# Fitting a helical minibinder to a tryptophan ringed by charge

The target was an ACB domain-containing protein from Spiruromorpha, possibly one domain of a longer chain. ACB domains are known for binding acyl-CoA. The binder was a 91-residue helical minibinder, which met the target mainly through its first and third helices.

The site poses a mixed chemical problem. Target Trp95 offers a broad aromatic surface, with Cys93 and Ile91 nearby. Around it lie many positive residues, including Arg11, Arg12, Lys22, Lys30, Lys89 and Lys94, and a few acids, notably Glu8 and Glu98. A binder must cover the greasy patch while placing each charge beside a suitable neighbor. In the starting design, Leu7, Val11, Leu59, Ala63 and Tyr66 lay against Trp95, while Arg18 and Arg22 paired with target acids.

The structures and the binding outcomes described here were all computed, and none was measured in an experiment.

Target sequence: MNFDIAAEEMRRLDGEPNENEKLQLYGLYKQAIHGDIPSIEDYPKPSDNNQWNLRKYNAWIRNKGKDRQQCEEEYVQIAEEMIKKYGRKIIRCKWNSEVWTVDY

Starting binder sequence: SELFEELDRLVRRAFRLRRRIRRAIDPNPYVRELISVARRIIEVAEELEERGGEEDRELAEEAKRYYEFLIHYIRQQSYDVDPDVIELLDQ

## Phenylalanine in place of Tyr66, aspartate in place of Glu68, glutamate in place of Gln76

These three substitutions all fell on helix 3. In the starting design, the first lead, Tyr66 touched target Cys93, Trp95 and Asn96, Glu68 lay against Ile91, and Gln76 lay against Arg11.

Basically, the combination pushed predicted binding downward, and the starting design stayed the lead. Phe66 kept Cys93 and Trp95 but lost Asn96, while Asp68 and Glu76 held their old neighbors. These contacts do not explain the drop, and no single substitution can be blamed.

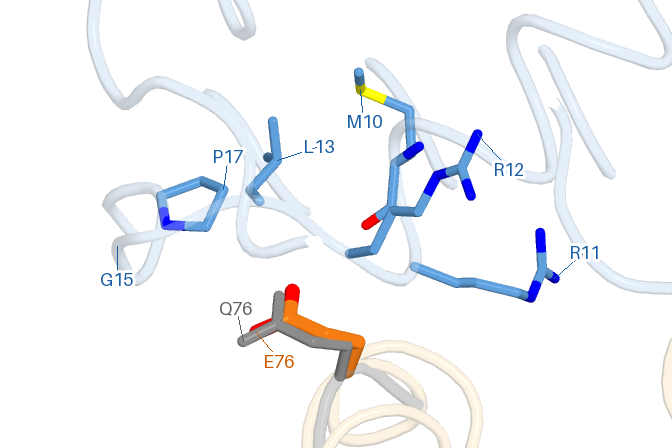
Close-up of glutamate in place of Gln76, with the old side chain in gray, the new one in orange, and target residues Met10, Arg11, Arg12, Leu13, Gly15 and Pro17 in blue. Each close-up shows one of several predicted models, with close polar atoms joined by dashes; the description keeps to bonds found in a majority of the models.

## Arginine in place of Tyr73

Tyr73, on helix 3, hydrogen-bonded to target Glu8 and rested on Arg11.

Entry note: the Arg73 mutant was predicted to bind the target more tightly than the current lead, and it became the new lead. Arg73 formed a salt bridge with Glu8 and still lay along Arg11, despite the like charge there. Elsewhere, binder Asp82 gained a hydrogen bond to Asn53, and Gln77 lost one to Arg11. The likely reason for the gain is the positive charge now facing Glu8.

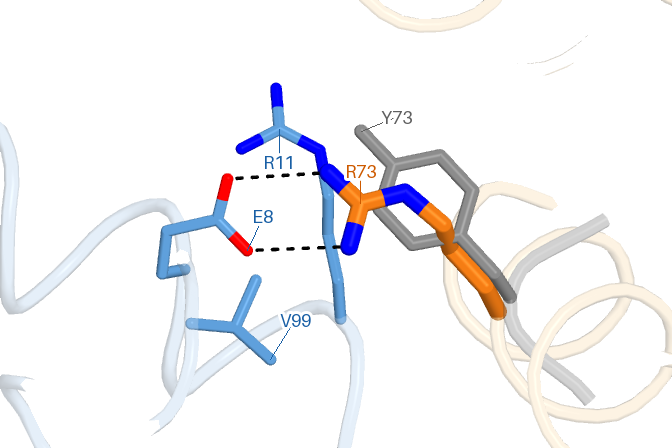
Close-up of arginine in place of Tyr73, with target residues Glu8, Arg11 and Val99.

## Lysine in place of Tyr66

Here Tyr66 was changed alone. In the lead it touched target Cys93, Trp95 and Asn96.

Once this substitution was considered, binding was expected to decrease greatly relative to the current lead, which was kept. The model could not place Lys66 with any confidence, so its new contacts are unknown. A plausible reason is that a flexible, charged chain is a poor substitute for an aromatic ring beside Trp95.

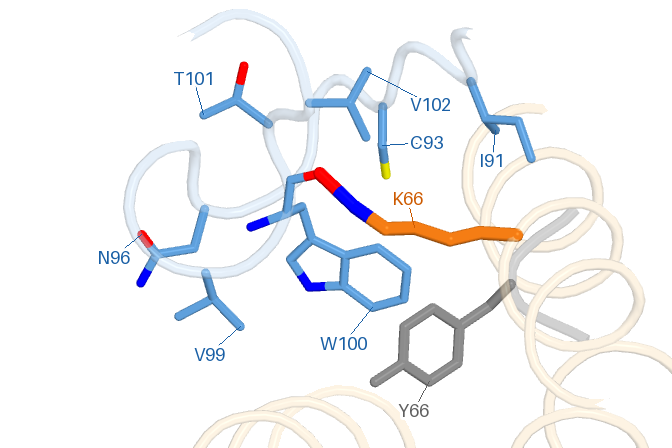
Close-up of lysine in place of Tyr66, with target residues Ile91, Cys93, Asn96, Val99, Trp100, Thr101 and Val102.

## Lysine in place of Ile86

Ile86, on helix 4, made no lasting contact with the target.

Following this substitution, predicted binding was essentially unaltered, and the lead did not change. Lys86 made no lasting contact either, although the backbone of binder Tyr79 gained a hydrogen bond to Trp52. The simplest inference is that position 86 lies too far from the target's surface for its charge to matter much.

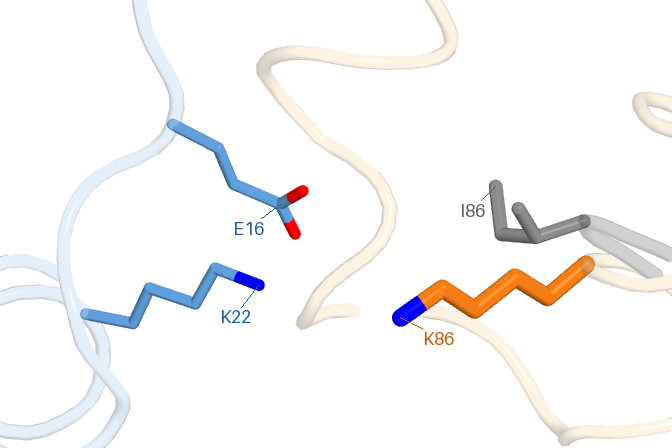
Close-up of lysine in place of Ile86, with target residues Glu16 and Lys22.

## Leucine in place of Phe15, isoleucine in place of Arg18, glutamate in place of Gln76

Two of these substitutions were on helix 1 and one on helix 3. Phe15 made only marginal contact with target Glu98, to which Arg18 was salt-bridged. Gln76 lay against Arg11 and Leu13, and its side chain hydrogen-bonded to the backbone of Gly15.

The predicted binding outlook for this mutant was negative, and the lead stood. Leu15 and Ile18 had no lasting target contact, and Glu76 kept Arg11 and Leu13 but lost the bond to Gly15. Losing the charge pair with Glu98 probably hurt, though the three changes cannot be separated.

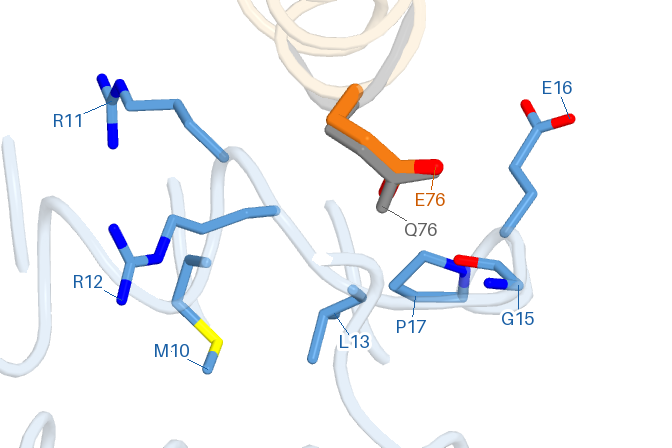
Close-up of glutamate in place of Gln76, with target residues Met10, Arg11, Arg12, Leu13, Gly15, Glu16 and Pro17.

## Lysine in place of Glu62

Glu62, on helix 3, rested against target Cys93, Lys94 and Trp95, and its side chain hydrogen-bonded to the backbone of Lys94.

Basically, this substitution pushed predicted binding sharply downward, so the lead was retained. Lys62 still touched Lys94 and Trp95, but the contact with Cys93 and the hydrogen bond were gone. The reversed charge probably did much of the harm, since it set one lysine against another.

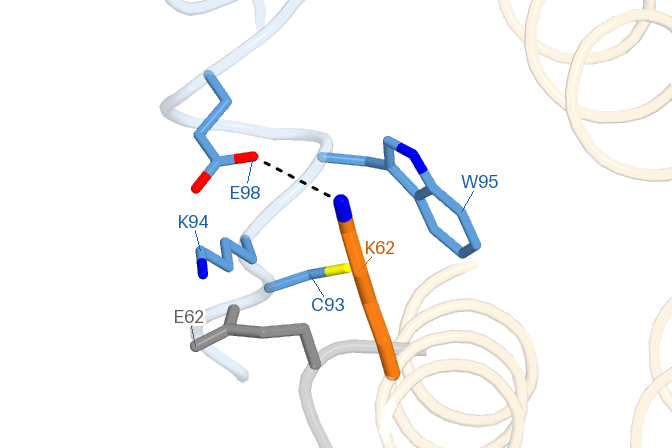
Close-up of lysine in place of Glu62, with target residues Cys93, Lys94, Trp95 and Glu98.

## Arginine in place of Glu47, leucine in place of Arg65, methionine in place of Gln76

Glu47, on helix 2, had no lasting target contact. On helix 3, the side chain of Arg65 hydrogen-bonded to the backbone of target Arg92, while Gln76 touched Arg11 and Leu13 and bonded to the backbone of Gly15.

Entry note: this mutant was predicted to bind the target more tightly than the current lead, and all three substitutions were carried forward. Arg47 still touched nothing lasting. Leu65 now lay against Ile91 and Cys93, and Met76 covered Arg11, Leu13 and Gly15. Added greasy contact may explain the gain, but the shares of the three changes are unknown.

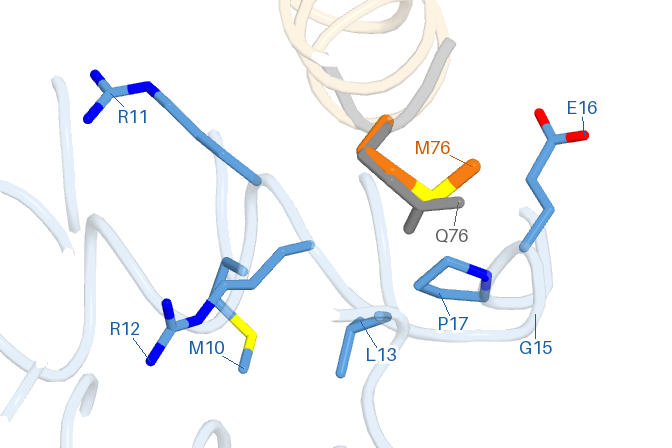
Close-up of methionine in place of Gln76, with target residues Met10, Arg11, Arg12, Leu13, Gly15, Glu16 and Pro17.

## Lysine in place of His72

His72, on helix 3, lay against target Arg12 and Lys89, and its side chain hydrogen-bonded to the backbone of Leu13.

Once lysine stood here, binding was expected to decrease relative to the current lead, which remained in place. Lys72 kept Arg12 and the bond to Leu13, but exchanged Lys89 for Ile91. Lysine's full positive charge beside Arg12 is a likely cause.

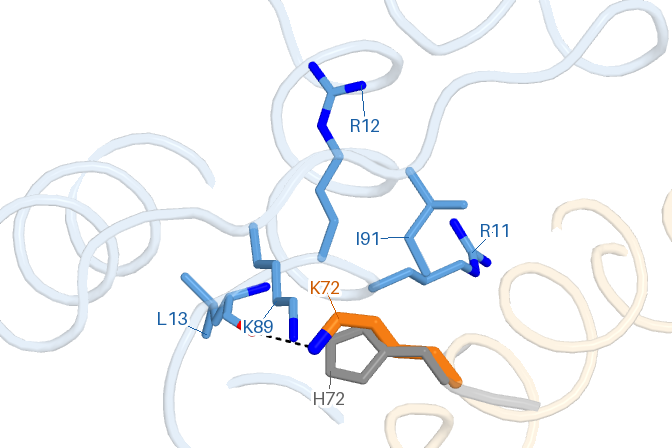
Close-up of lysine in place of His72, with target residues Arg11, Arg12, Leu13, Lys89 and Ile91.

## Lysine in place of Arg73

The lead's Arg73 formed a salt bridge with target Glu8 and lay along Arg11.

Following this substitution, predicted binding was reduced, and Arg73 was kept. Lys73 held the salt bridge but no longer rested on Arg11. Binder Arg22 also paired with Glu8, while Phe15 lost Glu98 and Tyr66 lost Asn96. The charge was the same, so the smaller contact surface of lysine may be what cost binding.

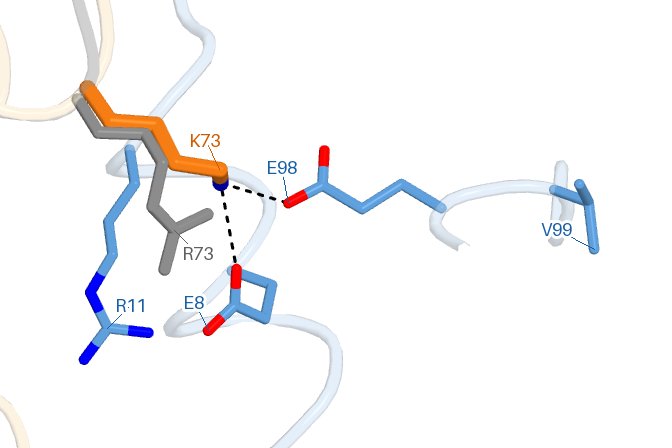
Close-up of lysine in place of Arg73, with target residues Glu8, Arg11, Glu98 and Val99.

## Threonine in place of Val11, serine in place of Ala24, methionine in place of Tyr79

Val11, on helix 1, lay against target Trp95. Ala24, in the following loop, used its backbone to hydrogen-bond with Lys30 and His34. Tyr79, on helix 3, covered Lys22 and Tyr26.

The predicted binding outlook was negative, and the lead was unchanged. Thr11 stayed on Trp95 and gained a hydrogen bond to it, Ser24 kept only the backbone bond to Lys30, and Met79 touched Lys22 and Leu25. Losing the aromatic ring at position 79 may have contributed, but nothing here isolates it.

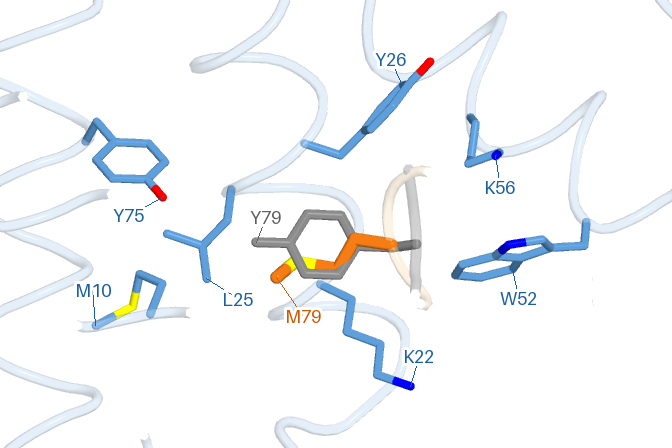
Close-up of methionine in place of Tyr79, with target residues Met10, Lys22, Leu25, Tyr26, Trp52, Lys56 and Tyr75.

## Tyrosine in place of Phe15

Phe15, on helix 1, rested against target Glu98.

Basically, this substitution moved predicted binding nowhere, and Phe15 stayed in the lead. Tyr15 rested on Glu98 just as before. Both residues carry an aromatic ring, which probably accounts for the similar result; the added hydroxyl brought no new contact of its own.

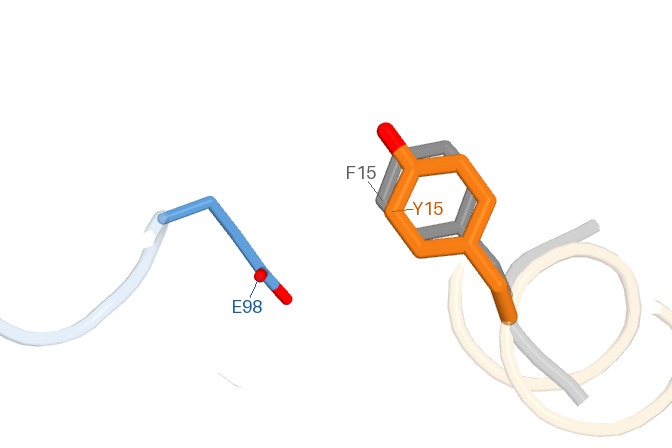
Close-up of tyrosine in place of Phe15, with target residue Glu98.

## Arginine in place of Leu7, tryptophan in place of Arg22, lysine in place of Glu62

Leu7, on helix 1, lay against target Trp95. Arg22, further along that helix, paired with Asp4, lay along Arg11, and hydrogen-bonded through its backbone to Tyr29. Glu62 touched Cys93, Lys94 and Trp95 and bonded to the backbone of Lys94.

Entry note: this mutant was predicted to bind the target far less tightly than the current lead, which was kept. Arg7 stayed on Trp95, Trp22 spread over Asp4, Ala7, Arg11 and Tyr29, and Lys62 again lost Cys93 and its hydrogen bond. Lysine at 62 had been predicted to be very costly alone, so it probably accounts for part of this loss; the other two changes remain unresolved.

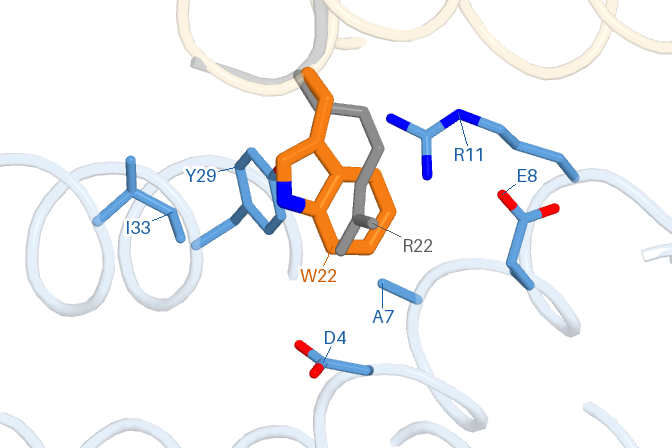
Close-up of tryptophan in place of Arg22, with target residues Asp4, Ala7, Glu8, Arg11, Tyr29 and Ile33.

## Methionine in place of Leu59

Leu59, on helix 3, was one of the residues lying against target Trp95.

Once methionine was considered, binding was expected to stay level with the current lead, and leucine was retained. Met59 kept the contact with Trp95. Both side chains are nonpolar and of similar size, which likely explains why either would do.

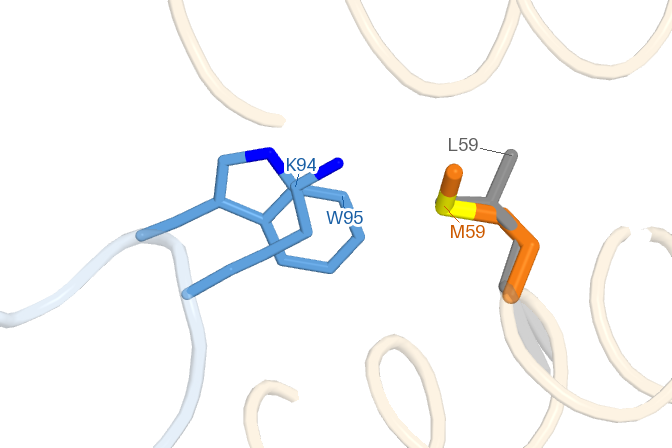
Close-up of methionine in place of Leu59, with target residues Lys94 and Trp95.

## Leucine in place of Arg18, arginine in place of Met76, tryptophan in place of Tyr79

Arg18 was salt-bridged to target Glu98. Met76 covered Arg11, Leu13 and Gly15, and Tyr79 covered Lys22 and Tyr26.

Following these substitutions, predicted binding was reduced, and the lead held. Leu18 made no lasting contact. Arg76 touched Arg11, Gly15 and Glu16 and hydrogen-bonded to the backbones of Leu13 and Gly15, while Trp79 added Arg11 to its neighbors. The lost charge pair with Glu98 is a reasonable suspect, but the changes came together.

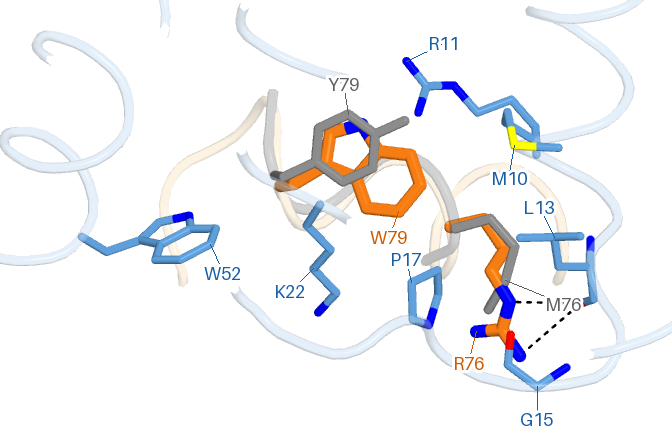
Close-up of arginine in place of Met76 and tryptophan in place of Tyr79, with target residues Met10, Arg11, Leu13, Gly15, Pro17, Lys22 and Trp52.

## Glutamate in place of Asp80

Asp80, near the end of helix 3, lay against target Tyr26.

The predicted binding outlook was neutral, and aspartate stayed. Glu80 formed a salt bridge with Arg11 instead of touching Tyr26. Both residues are acidic in a largely basic neighborhood, which may be why the exchange made little difference.

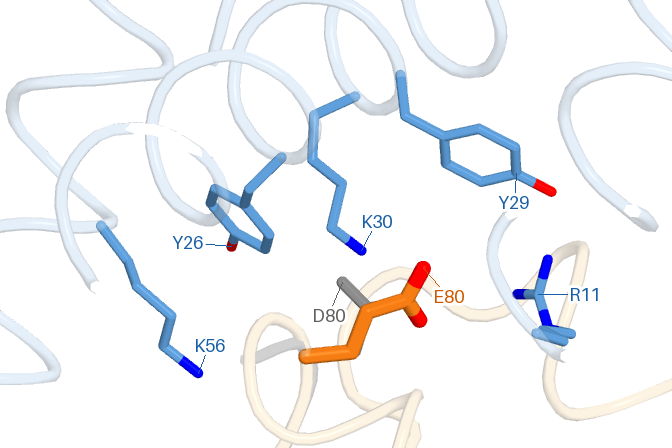
Close-up of glutamate in place of Asp80, with target residues Arg11, Tyr26, Tyr29, Lys30 and Lys56.

## Methionine in place of Glu68

Glu68, on helix 3, made only slight contact with target Ile91.

Basically, this substitution took predicted binding nowhere, and the lead kept glutamate. Met68 touched Ile91 just as lightly. With so little contact either way, the side chain's polarity probably counted for little.

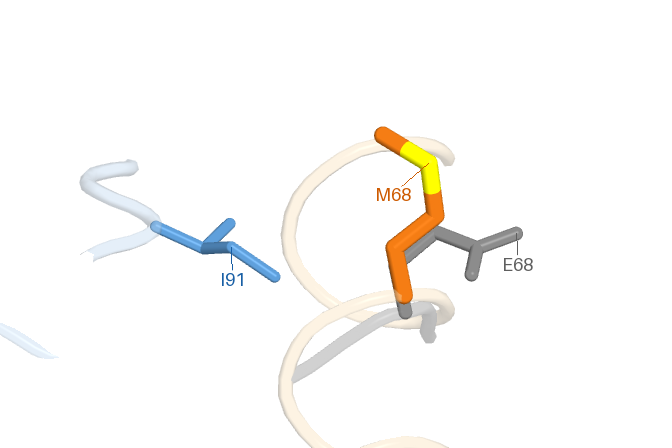
Close-up of methionine in place of Glu68, with target residue Ile91.

## Lysine in place of Arg22

In the lead, Arg22 paired with target Asp4, lay along Arg11 despite the like charge, and hydrogen-bonded through its backbone to Tyr29.

Entry note: the Lys22 mutant was predicted to bind the target more tightly than the current lead, and it replaced that lead. Lys22 paired with Glu8 rather than Asp4 and kept its other contacts, while binder Asp80 regained a salt bridge with Lys30. The contacts do not clearly explain the gain, because both of these salt bridges had also appeared in mutants that were no better.

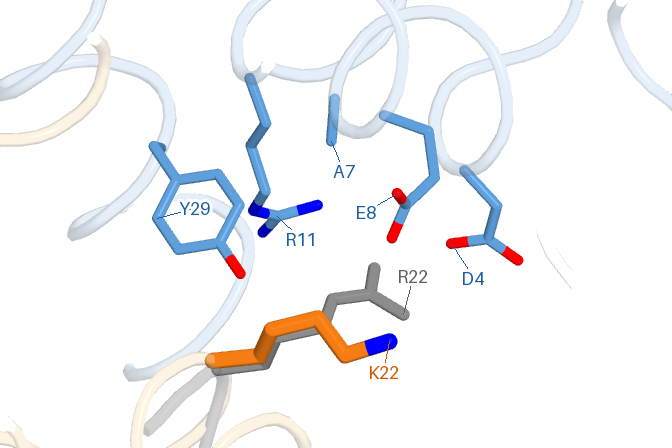
Close-up of lysine in place of Arg22, with target residues Asp4, Ala7, Glu8, Arg11 and Tyr29.

## The best design

The Lys22 mutant was the overall best, with predicted binding far better than that of the starting design. It combined Lys22, Arg47, Leu65, Arg73 and Met76.

Best binder sequence: SELFEELDRLVRRAFRLRRRIKRAIDPNPYVRELISVARRIIEVAERLEERGGEEDRELAEEAKLYYEFLIHRIRMQSYDVDPDVIELLDQ

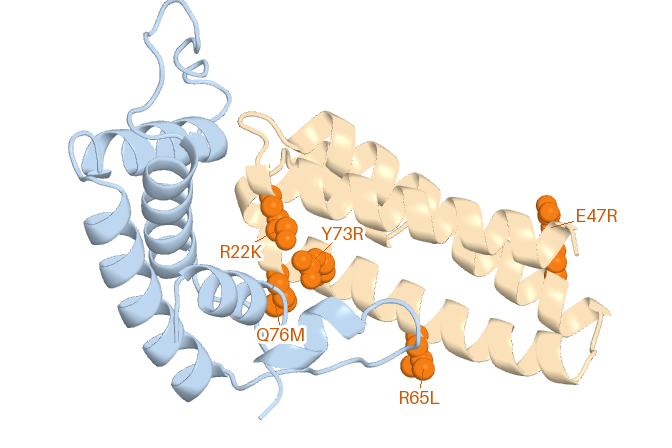
The whole final complex, with the target in pale blue, the binder in pale orange, and the side chains that differ from the start shown as orange spheres.

## What this target wants from a binder

The predictions favor a nonpolar and aromatic surface against target Trp95, built from binder positions 7, 11, 59, 63 and 66. Position 59 accepted leucine or methionine. Position 66 should keep its tyrosine: lysine was predicted to be very damaging, and phenylalanine was tried only in a losing combination. Leucine at 65 and methionine at 76 extend the nonpolar contact and look promising, but they arrived together, along with Arg47.

Charge needs more care. Position 73 favors arginine, which pairs with target Glu8 and lies along Arg11; tyrosine and lysine both ranked lower. Position 22 favors lysine over arginine, for reasons the contacts leave open. Arg18 is worth keeping for its pairing with Glu98, though both nonpolar replacements were tested alongside other changes. Position 62 wants glutamate, with its hydrogen bond to the backbone of Lys94, and position 80 accepted either acid.

The clearest thing to avoid is lysine at 62, 66 or 72, where the surroundings are aromatic or already positive. Position 72 is better served by histidine. Positions 15, 68 and 86 tolerated the single changes tried, so they offer some freedom but little sign of improvement. At position 79, tyrosine remains the safer choice, since methionine and tryptophan appeared only in losing combinations.